Reading a nanobody interface on glycine cleavage system H protein

Target, a bacterial glycine cleavage system H protein: MTILNDRLYAKSHEWIKFEDDGTAAIGISDFAQHAMGGIVFVELPEIGDLLEIGKGFAEVESVKSVADIYAPVGGMVREINEELLDSPELINKDPYGMWLVKLEAITEKGELLEAAVYEQVIETEEH

Starting nanobody: QVQLQESGGGLVQPGGSLRLSCAASGRIFDSDTMSWFRQAPGKEREFVATATSRRGRTGYADSVQGRFTVSRDNAKNTVYLQMNSLKPEDTAVYYCAINQGEGIGSGLAYWGQGTQVTVSS

Folding the sequences together gives this model.
Amino acid sequence: MTILNDRLYAKSHEWIKFEDDGTAAIGISDFAQHAMGGIVFVELPEIGDLLEIGKGFAEVESVKSVADIYAPVGGMVREINEELLDSPELINKDPYGMWLVKLEAITEKGELLEAAVYEQVIETEEH
Amino acid sequence: QVQLQESGGGLVQPGGSLRLSCAASGRIFDSDTMSWFRQAPGKEREFVATATSRRGRTGYADSVQGRFTVSRDNAKNTVYLQMNSLKPEDTAVYYCAINQGEGIGSGLAYWGQGTQVTVSS
Repeated sequence: MTILNDRLYAKSHEWIKFEDDGTAAIGISDFAQHAMGGIVFVELPEIGDLLEIGKGFAEVESVKSVADIYAPVGGMVREINEELLDSPELINKDPYGMWLVKLEAITEKGELLEAAVYEQVIETEEH
Repeated sequence: QVQLQESGGGLVQPGGSLRLSCAASGRIFDSDTMSWFRQAPGKEREFVATATSRRGRTGYADSVQGRFTVSRDNAKNTVYLQMNSLKPEDTAVYYCAINQGEGIGSGLAYWGQGTQVTVSS
């Protein structure tokens, strides 16, 4: 399982990468895509939607499960990754490159974990 | 525990139509996602269609886009698959599934027993 140090993580396995211009990208971790298995469908929000911390904003579906993707911060959806609408399996191939949404007007932040702390979360869930 | 029972399968000629139903019993929430999968002999189970809960959207595999329509009736705990313009390649056992999705790794999936659809000339 790969964990990158250039972004932060939620306990629910979303990652968020803040940009210098105050925007952020959100995706799911390498652990998350392994846990889901082969992804067959992604439901993304609409541009302009307001995300609220701890609320689901997207869904990911595989042949074995469906999962809500929770917002790690509040903010407005600026962009959705439309490539995932046609090719959701790209999340399995490149979970850190295949962002789900990009946000602007970021407000409150939830509990965001550095990579080392997130690694401990993954180890605990394996037990 | 959720129990699922599919119905509506049968033998149909190419170009024909069938409507599948999947009745669910047990603990069902309006927020659960209801989906259709299929499995042809000697092949892996593949995704067909989904009726998502969050935004009420539907999704389809490329092979059925424009020919199949999924819908759900939450009052009856039932999901439907209207299959039009059927092709021999659509021959399979069709399964419905309910996913009581929460966060990654926490969801529960329930499957029906399947209903046979055969498309032959």

The site on the target runs along strands and loops bearing the acidic Glu43, Glu46, Asp49, Glu59, Glu61 and Asp68, beside a hydrophobic pocket formed by Ile28, Ala32, Met36, Ala67 and Ile69. All structures and binding outcomes here come from computer prediction, not from measurement. Residues are numbered sequentially along each chain, not by an antibody scheme.

1. Q: Binder Thr33 in CDR1 hydrogen-bonds to target Glu59 and, like Asn99 in CDR3, rests on target Val66, while Ile104 in CDR3 fills the pocket. What does T33L+N99Y+I104V do? A: Predicted binding is much weaker, with no reliable placement of the binder. Leucine cannot make the hydrogen bond, tyrosine adds bulk and valine fills less space; any could contribute.

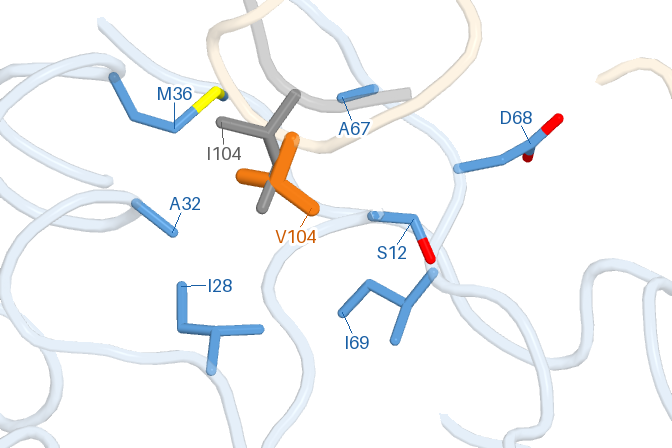
I104V near target Ile28, Ala32, Met36 and Ile69, with the old side chain gray, the new one orange and target residues blue. These views use one predicted model apiece and draw its polar contacts as dashes; the discussion ignores those that don't recur across predictions.

2. Q: Arg55 in CDR2 lies against target Glu43 and Pro45 and forms a salt bridge with Asp49. How does R55P+I104L, which also reshapes the pocket residue, fare? A: It is computed to be unfavorable, and the pose is uncertain. Proline removes the charge and constrains the loop, a likelier cost than swapping isoleucine for its isomer.

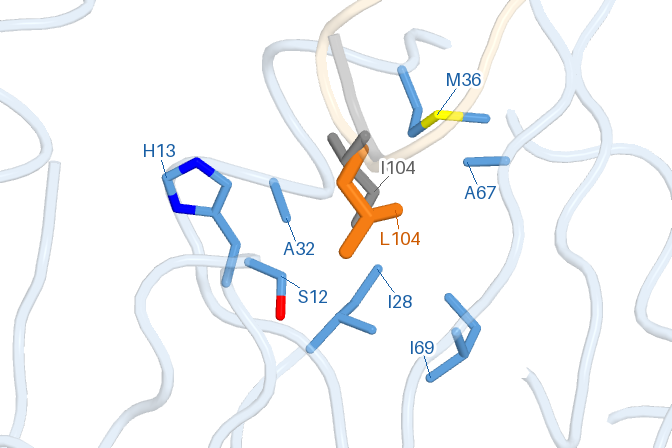
I104L among target His13, Ile28, Ala32, Met36 and Ile69.

3. Q: In CDR2, Thr52 touches target Phe41 and hydrogen-bonds to Glu43, Ser53 has no lasting contact, and Arg55 pairs with target Asp49. What follows from T52Y+S53V+R55H? A: Predicted binding is far weaker, and no dependable complex emerges. Tyrosine may crowd the strand, and the shorter, mostly neutral histidine is probably a poor partner for the aspartate.

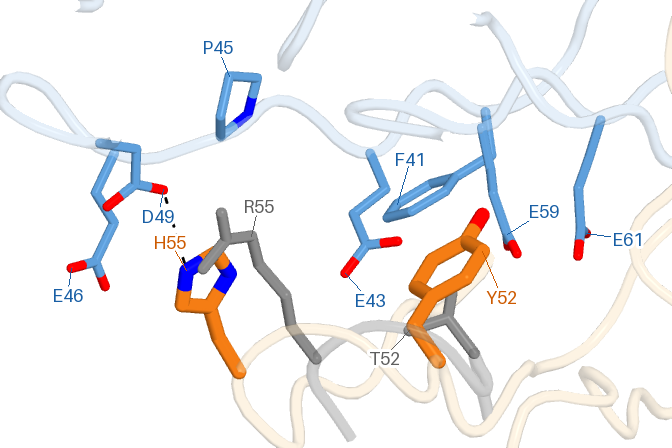
R55H and T52Y beside target Phe41, Glu43, Pro45 and Asp49.

4. Q: Arg54 in CDR2 binds target Asp68 and the Gly56 backbone. In CDR3, the Gly103 backbone hydrogen-bonds to target Tyr70, next to Ile104 in the pocket. What about R54Q+G103W+I104V? A: The set is computed to be strongly unfavorable, leaving the binder's position unresolved. Lost charge, a large ring in place of glycine and a smaller pocket residue are all possible causes.

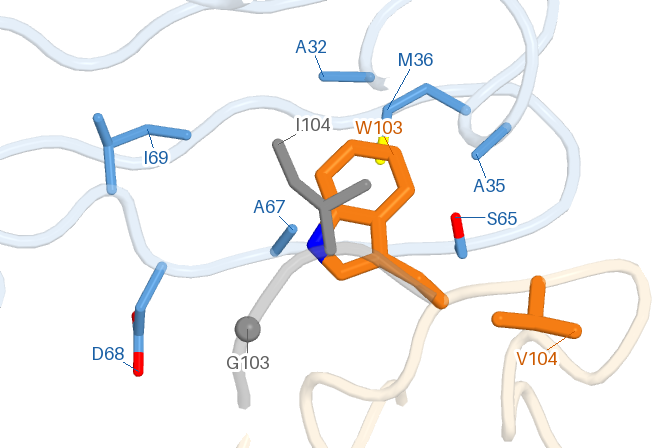
I104V and G103W, laid onto the earlier design's pose, near target Ala32, Met36, Ala67 and Asp68.

5. Q: Arg57 in CDR2 touches target Glu43, bonds to the Leu44 backbone and pairs with Glu46. Ser53 makes no steady contact, and Glu102 in CDR3 bonds backbone to backbone with target Asp68. What does S53G+R57S+E102Q bring? A: Predicted binding is stronger, and this becomes the current lead. Ser57 hydrogen-bonds to target Glu43, Gln102 keeps the backbone bond, Gly53 stays out of contact, and Thr52 now touches target Glu59. Removing a negative charge near target Asp68 may help, though no single change can be credited.

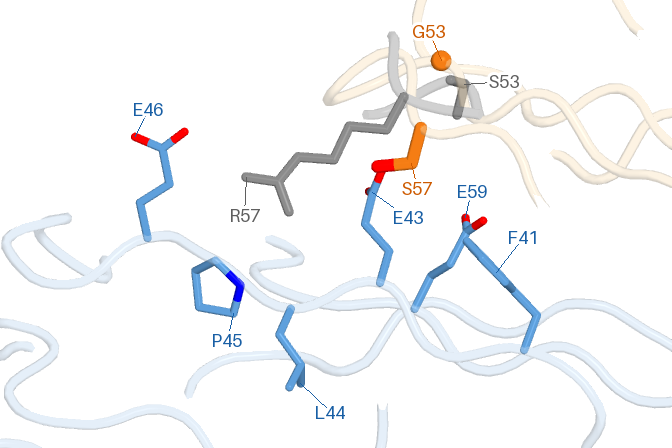
R57S and S53G near target Glu43, Leu44, Glu46 and Glu59.

6. Q: In the current lead, Thr33 bonds to target Glu59, Arg55 pairs with target Asp49, and Ile104 also reaches target His13 in the pocket. How does T33E+R55L+I104L compare? A: Much weaker binding is predicted, without a trustworthy pose. Adding an acid beside Glu59 while removing a base probably works against this negatively charged surface.

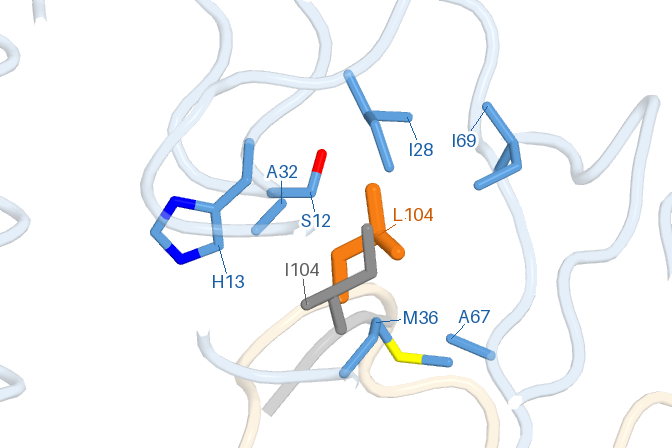
I104L with target His13, Ile28, Met36, Ala67 and Ile69.

7. Q: Gly101 in CDR3 only grazes target Asp68, and Ile104 sits in the pocket. What happens with G101N+I104L? A: The pair is computed to be highly unfavorable. Leu104 keeps the same pocket partners and Asn101 still only grazes Asp68, while binder Gly103 loses its bond to target Tyr70. These contacts do little to explain so large a drop; the loop may need glycine's flexibility at 101.

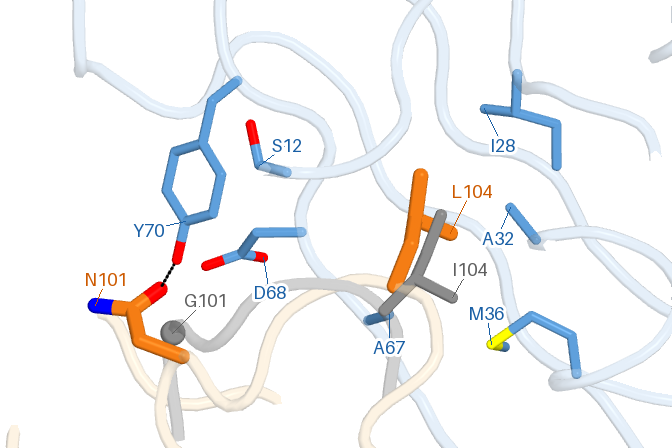
I104L and G101N near target Ile28, Met36, Asp68 and Tyr70.

8. Q: Ser35 in CDR1 now makes only faint contact with target Glu61, and Ile104 occupies the pocket. Where does S35V+I104L lead? A: Predicted binding is stronger, so both changes join the current lead. Val35 packs against target Val66 and Leu104 keeps the pocket contacts. In the binder's framework, Phe37 gains target Lys64 and Ser65, and Phe47 gains Glu61. Binder Thr33 lets go of target Val66, Thr52 of Glu59 and Gly103 of Tyr70. Since step 7 shares I104L, the contrast points to the hydrophobic Val35, the retained Gly101, or both.

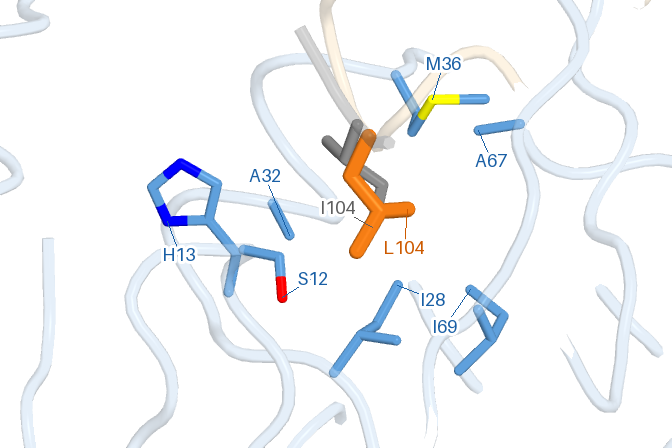
I104L surrounded by target His13, Ile28, Ala32, Met36 and Ile69.

9. Q: Gly59 in CDR2 brushes target Phe41, and the Gly101 backbone now hydrogen-bonds to target Tyr70. What is the effect of G59A+G101V? A: Predicted binding is far weaker, and the model cannot settle on a complex. Branched valine may disturb the loop shape behind the Tyr70 bond, though the alanine could also matter.

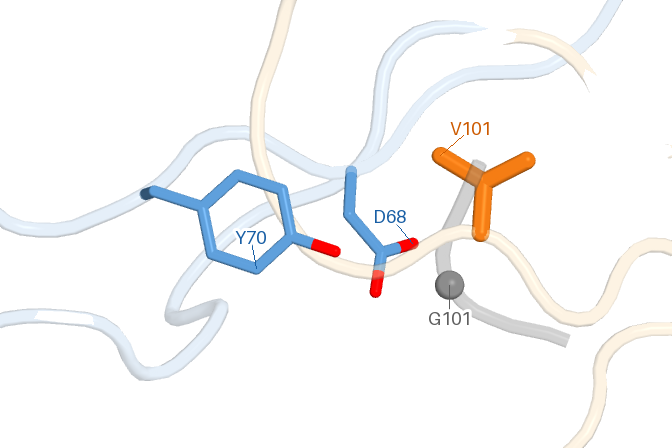
G101V, laid onto the earlier design's pose, beside target Asp68 and Tyr70.

10. Q: In CDR2, Thr50 lies on target Phe41 and hydrogen-bonds to Glu61, while Thr52 bonds to target Glu43. What does T50N+T52H do? A: It is computed to be very unfavorable, with no convincing pose. Both replacements can form hydrogen bonds, so threonine's compact shape and hydroxyl position probably count for more than polarity alone.

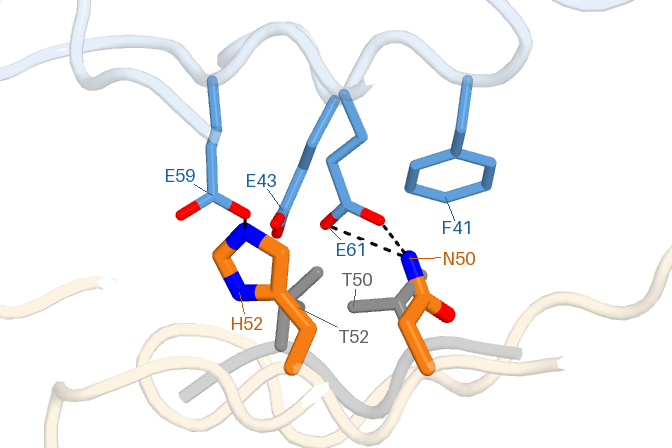
T52H and T50N facing target Phe41, Glu43, Glu59 and Glu61.

11. Q: In CDR3, Gly101 bonds to target Tyr70 and Gly107 skims target Ser65. How does G101M+G107Q turn out? A: Binding is predicted to be much weaker, and the placement is unreliable. Long side chains at these glycines may crowd the loop or restrict its backbone.

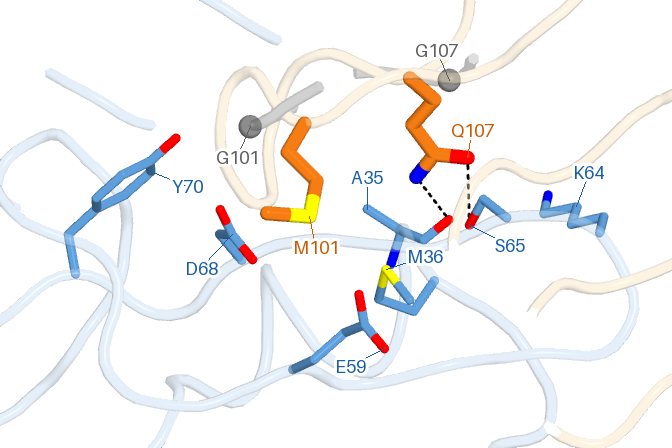
G101M and G107Q near target Lys64, Ser65, Asp68 and Tyr70.

12. Q: Thr52 and Ser57 both hydrogen-bond to target Glu43, while Arg55 touches target Glu43 and Pro45, bonds to the Leu44 backbone and pairs with Asp49. What comes of T52A+R55K+S57R? A: The combination is computed to be strongly unfavorable. Ala52 hardly reaches the target, and Lys55 keeps only the Leu44 bond. Arg57 lies on target Phe41 and Glu43 and bonds to the Val42 backbone, while binder Phe47 loses target Glu61. Losing the hydroxyl bonds and the salt bridge likely outweighs the added positive charge.

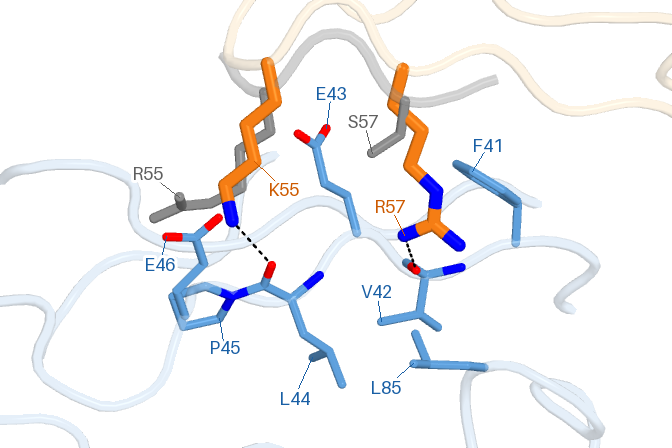
R55K and S57R along target Phe41, Val42, Glu43 and Leu44.

13. Q: Thr33 bonds to target Glu59, Gly101 bonds to target Tyr70, and Gly103 lightly touches target Ala67, Asp68 and Tyr70. What does T33R+G101R+G103N yield? A: Predicted binding is far weaker. Arg33 forms salt bridges with target Glu59 and Glu61, and Arg101 with Glu59 and Asp68, while Asn103 adds little. But the Tyr70 bond is gone, and binder Val35 and Phe37 lose their hold on target Lys64 to Val66. The long arginines may gain their ion pairs by shifting the binder away from a closer fit.

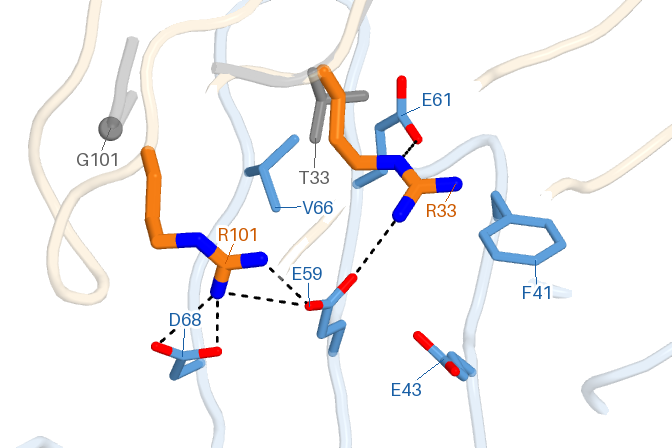
T33R and G101R, with the old binder laid onto the new pose, near target Glu59, Glu61, Val66 and Asp68.

14. Q: Arg54 lies on target Gly56 and Phe57, bonds to the Gly56 backbone and pairs with Asp68. Leu108 in CDR3 rests on target Val66. What about R54H+L108F? A: The result is computed to be highly unfavorable. His54 makes only glancing contacts. Phe108 spreads across target Lys64, Ser65 and Val66, which binder Val35 and Phe37 no longer hold. The lost salt bridge and displacement by the larger ring are both plausible causes.

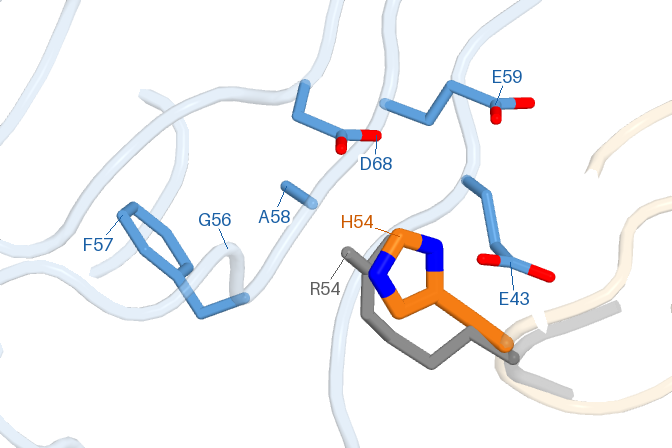
R54H near target Gly56, Phe57, Glu59 and Asp68.

15. Q: Arg55 spans target Glu43 to Pro45 and reaches Asp49, while Gly103 sits loosely by target Ala67, Asp68 and Tyr70. How does R55G+G103S fare? A: Much weaker binding is predicted. Gly55 has no lasting contact, and Ser103 is as loosely engaged as the glycine was. Binder Phe37 loses target Ser65, and Phe47 loses Glu61 and its backbone bond with Val63. The arginine may therefore help seat the whole binder.

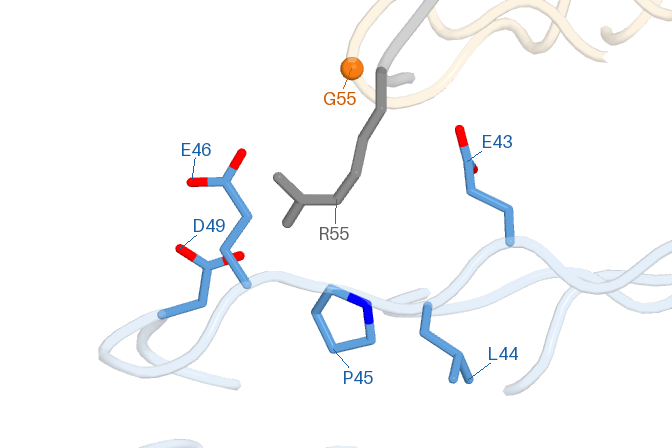
R55G beside target Glu43, Leu44, Pro45 and Asp49.

16. Q: With Arg55 paired to target Asp49 and Gly101 bonded to target Tyr70, what does R55G+G101A do? A: Predicted binding is far weaker. Gly55 just brushes target Glu43, and Ala101 gives up Tyr70 for a faint touch on Asp68. Binder Arg54 loses its salt bridge, and Phe37 and Phe47 again loosen. The similarity to step 15 implicates the shared R55G, though the alanine may add to the cost.

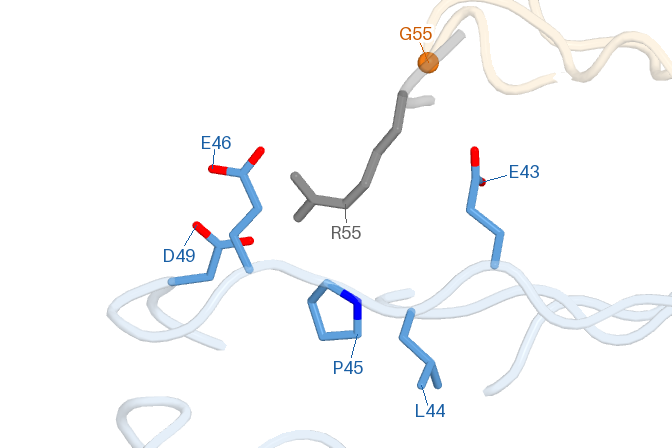
R55G with target Glu43, Pro45, Glu46 and Asp49.

17. Q: Thr33 bonds to target Glu59, Gly101 bonds to target Tyr70, and Gly107 lies lightly against target Ser65. What follows from T33P+G101T+G107V? A: The trio is computed to be strongly unfavorable, and no clear binding mode appears. Proline removes a hydroxyl, and branched residues replacing glycines probably restrict CDR3.

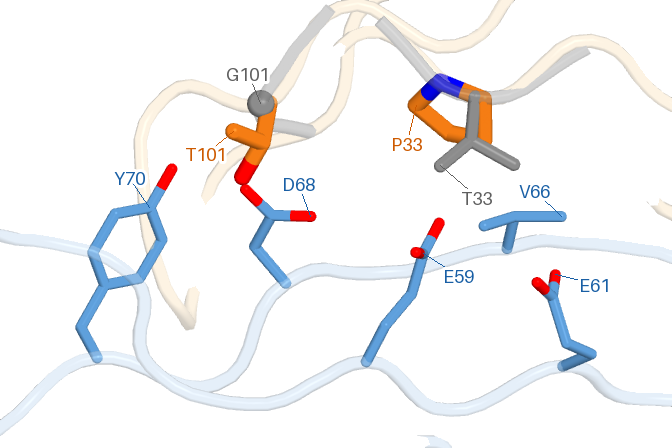
G101T and T33P, laid onto the earlier design's pose, near target Glu59, Val66, Asp68 and Tyr70.

The best design overall is the lead from step 8, carrying S35V+S53G+R57S+E102Q+I104L. Its predicted binding is much stronger than that of the starting nanobody, and its modelled interface is moderately confident.

Final nanobody: QVQLQESGGGLVQPGGSLRLSCAASGRIFDSDTMVWFRQAPGKEREFVATATGRRGSTGYADSVQGRFTVSRDNAKNTVYLQMNSLKPEDTAVYYCAINQGQGLGSGLAYWGQGTQVTVSS

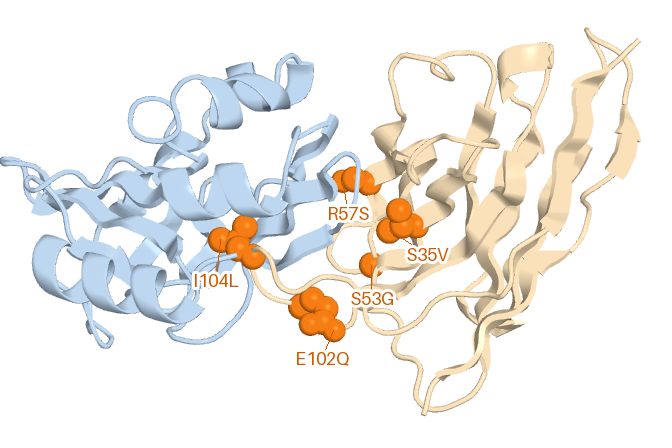
The whole final complex, with the target pale blue, the binder pale orange and side chains that differ from the start as orange spheres.

What does this target want? Along its acidic strands, the predictions favor small hydroxyl side chains: binder Thr33 for target Glu59, Thr50 for Glu61, and Thr52 and Ser57 for Glu43. They favor arginine at binder positions 54 and 55, reaching target Asp68 and Asp49. Leucine at 104 suits the hydrophobic pocket, while binder Val35, Phe37, Phe47 and Leu108 cover the target's Val63 to Val66 stretch. In CDR3, they favor glycine at 101, whose backbone bonds to target Tyr70, with the neutral Asn99 and Gln102 bonding to Asp68.

The predictions disfavor designs that replace Arg54 or Arg55, alter the interface threonines, or put side chains on CDR3 glycines 101, 103 and 107. Extra salt bridges bring no computed advantage when packing is lost elsewhere. Because every step combines changes, these preferences are inferred from recurring patterns, and none is established for one residue alone.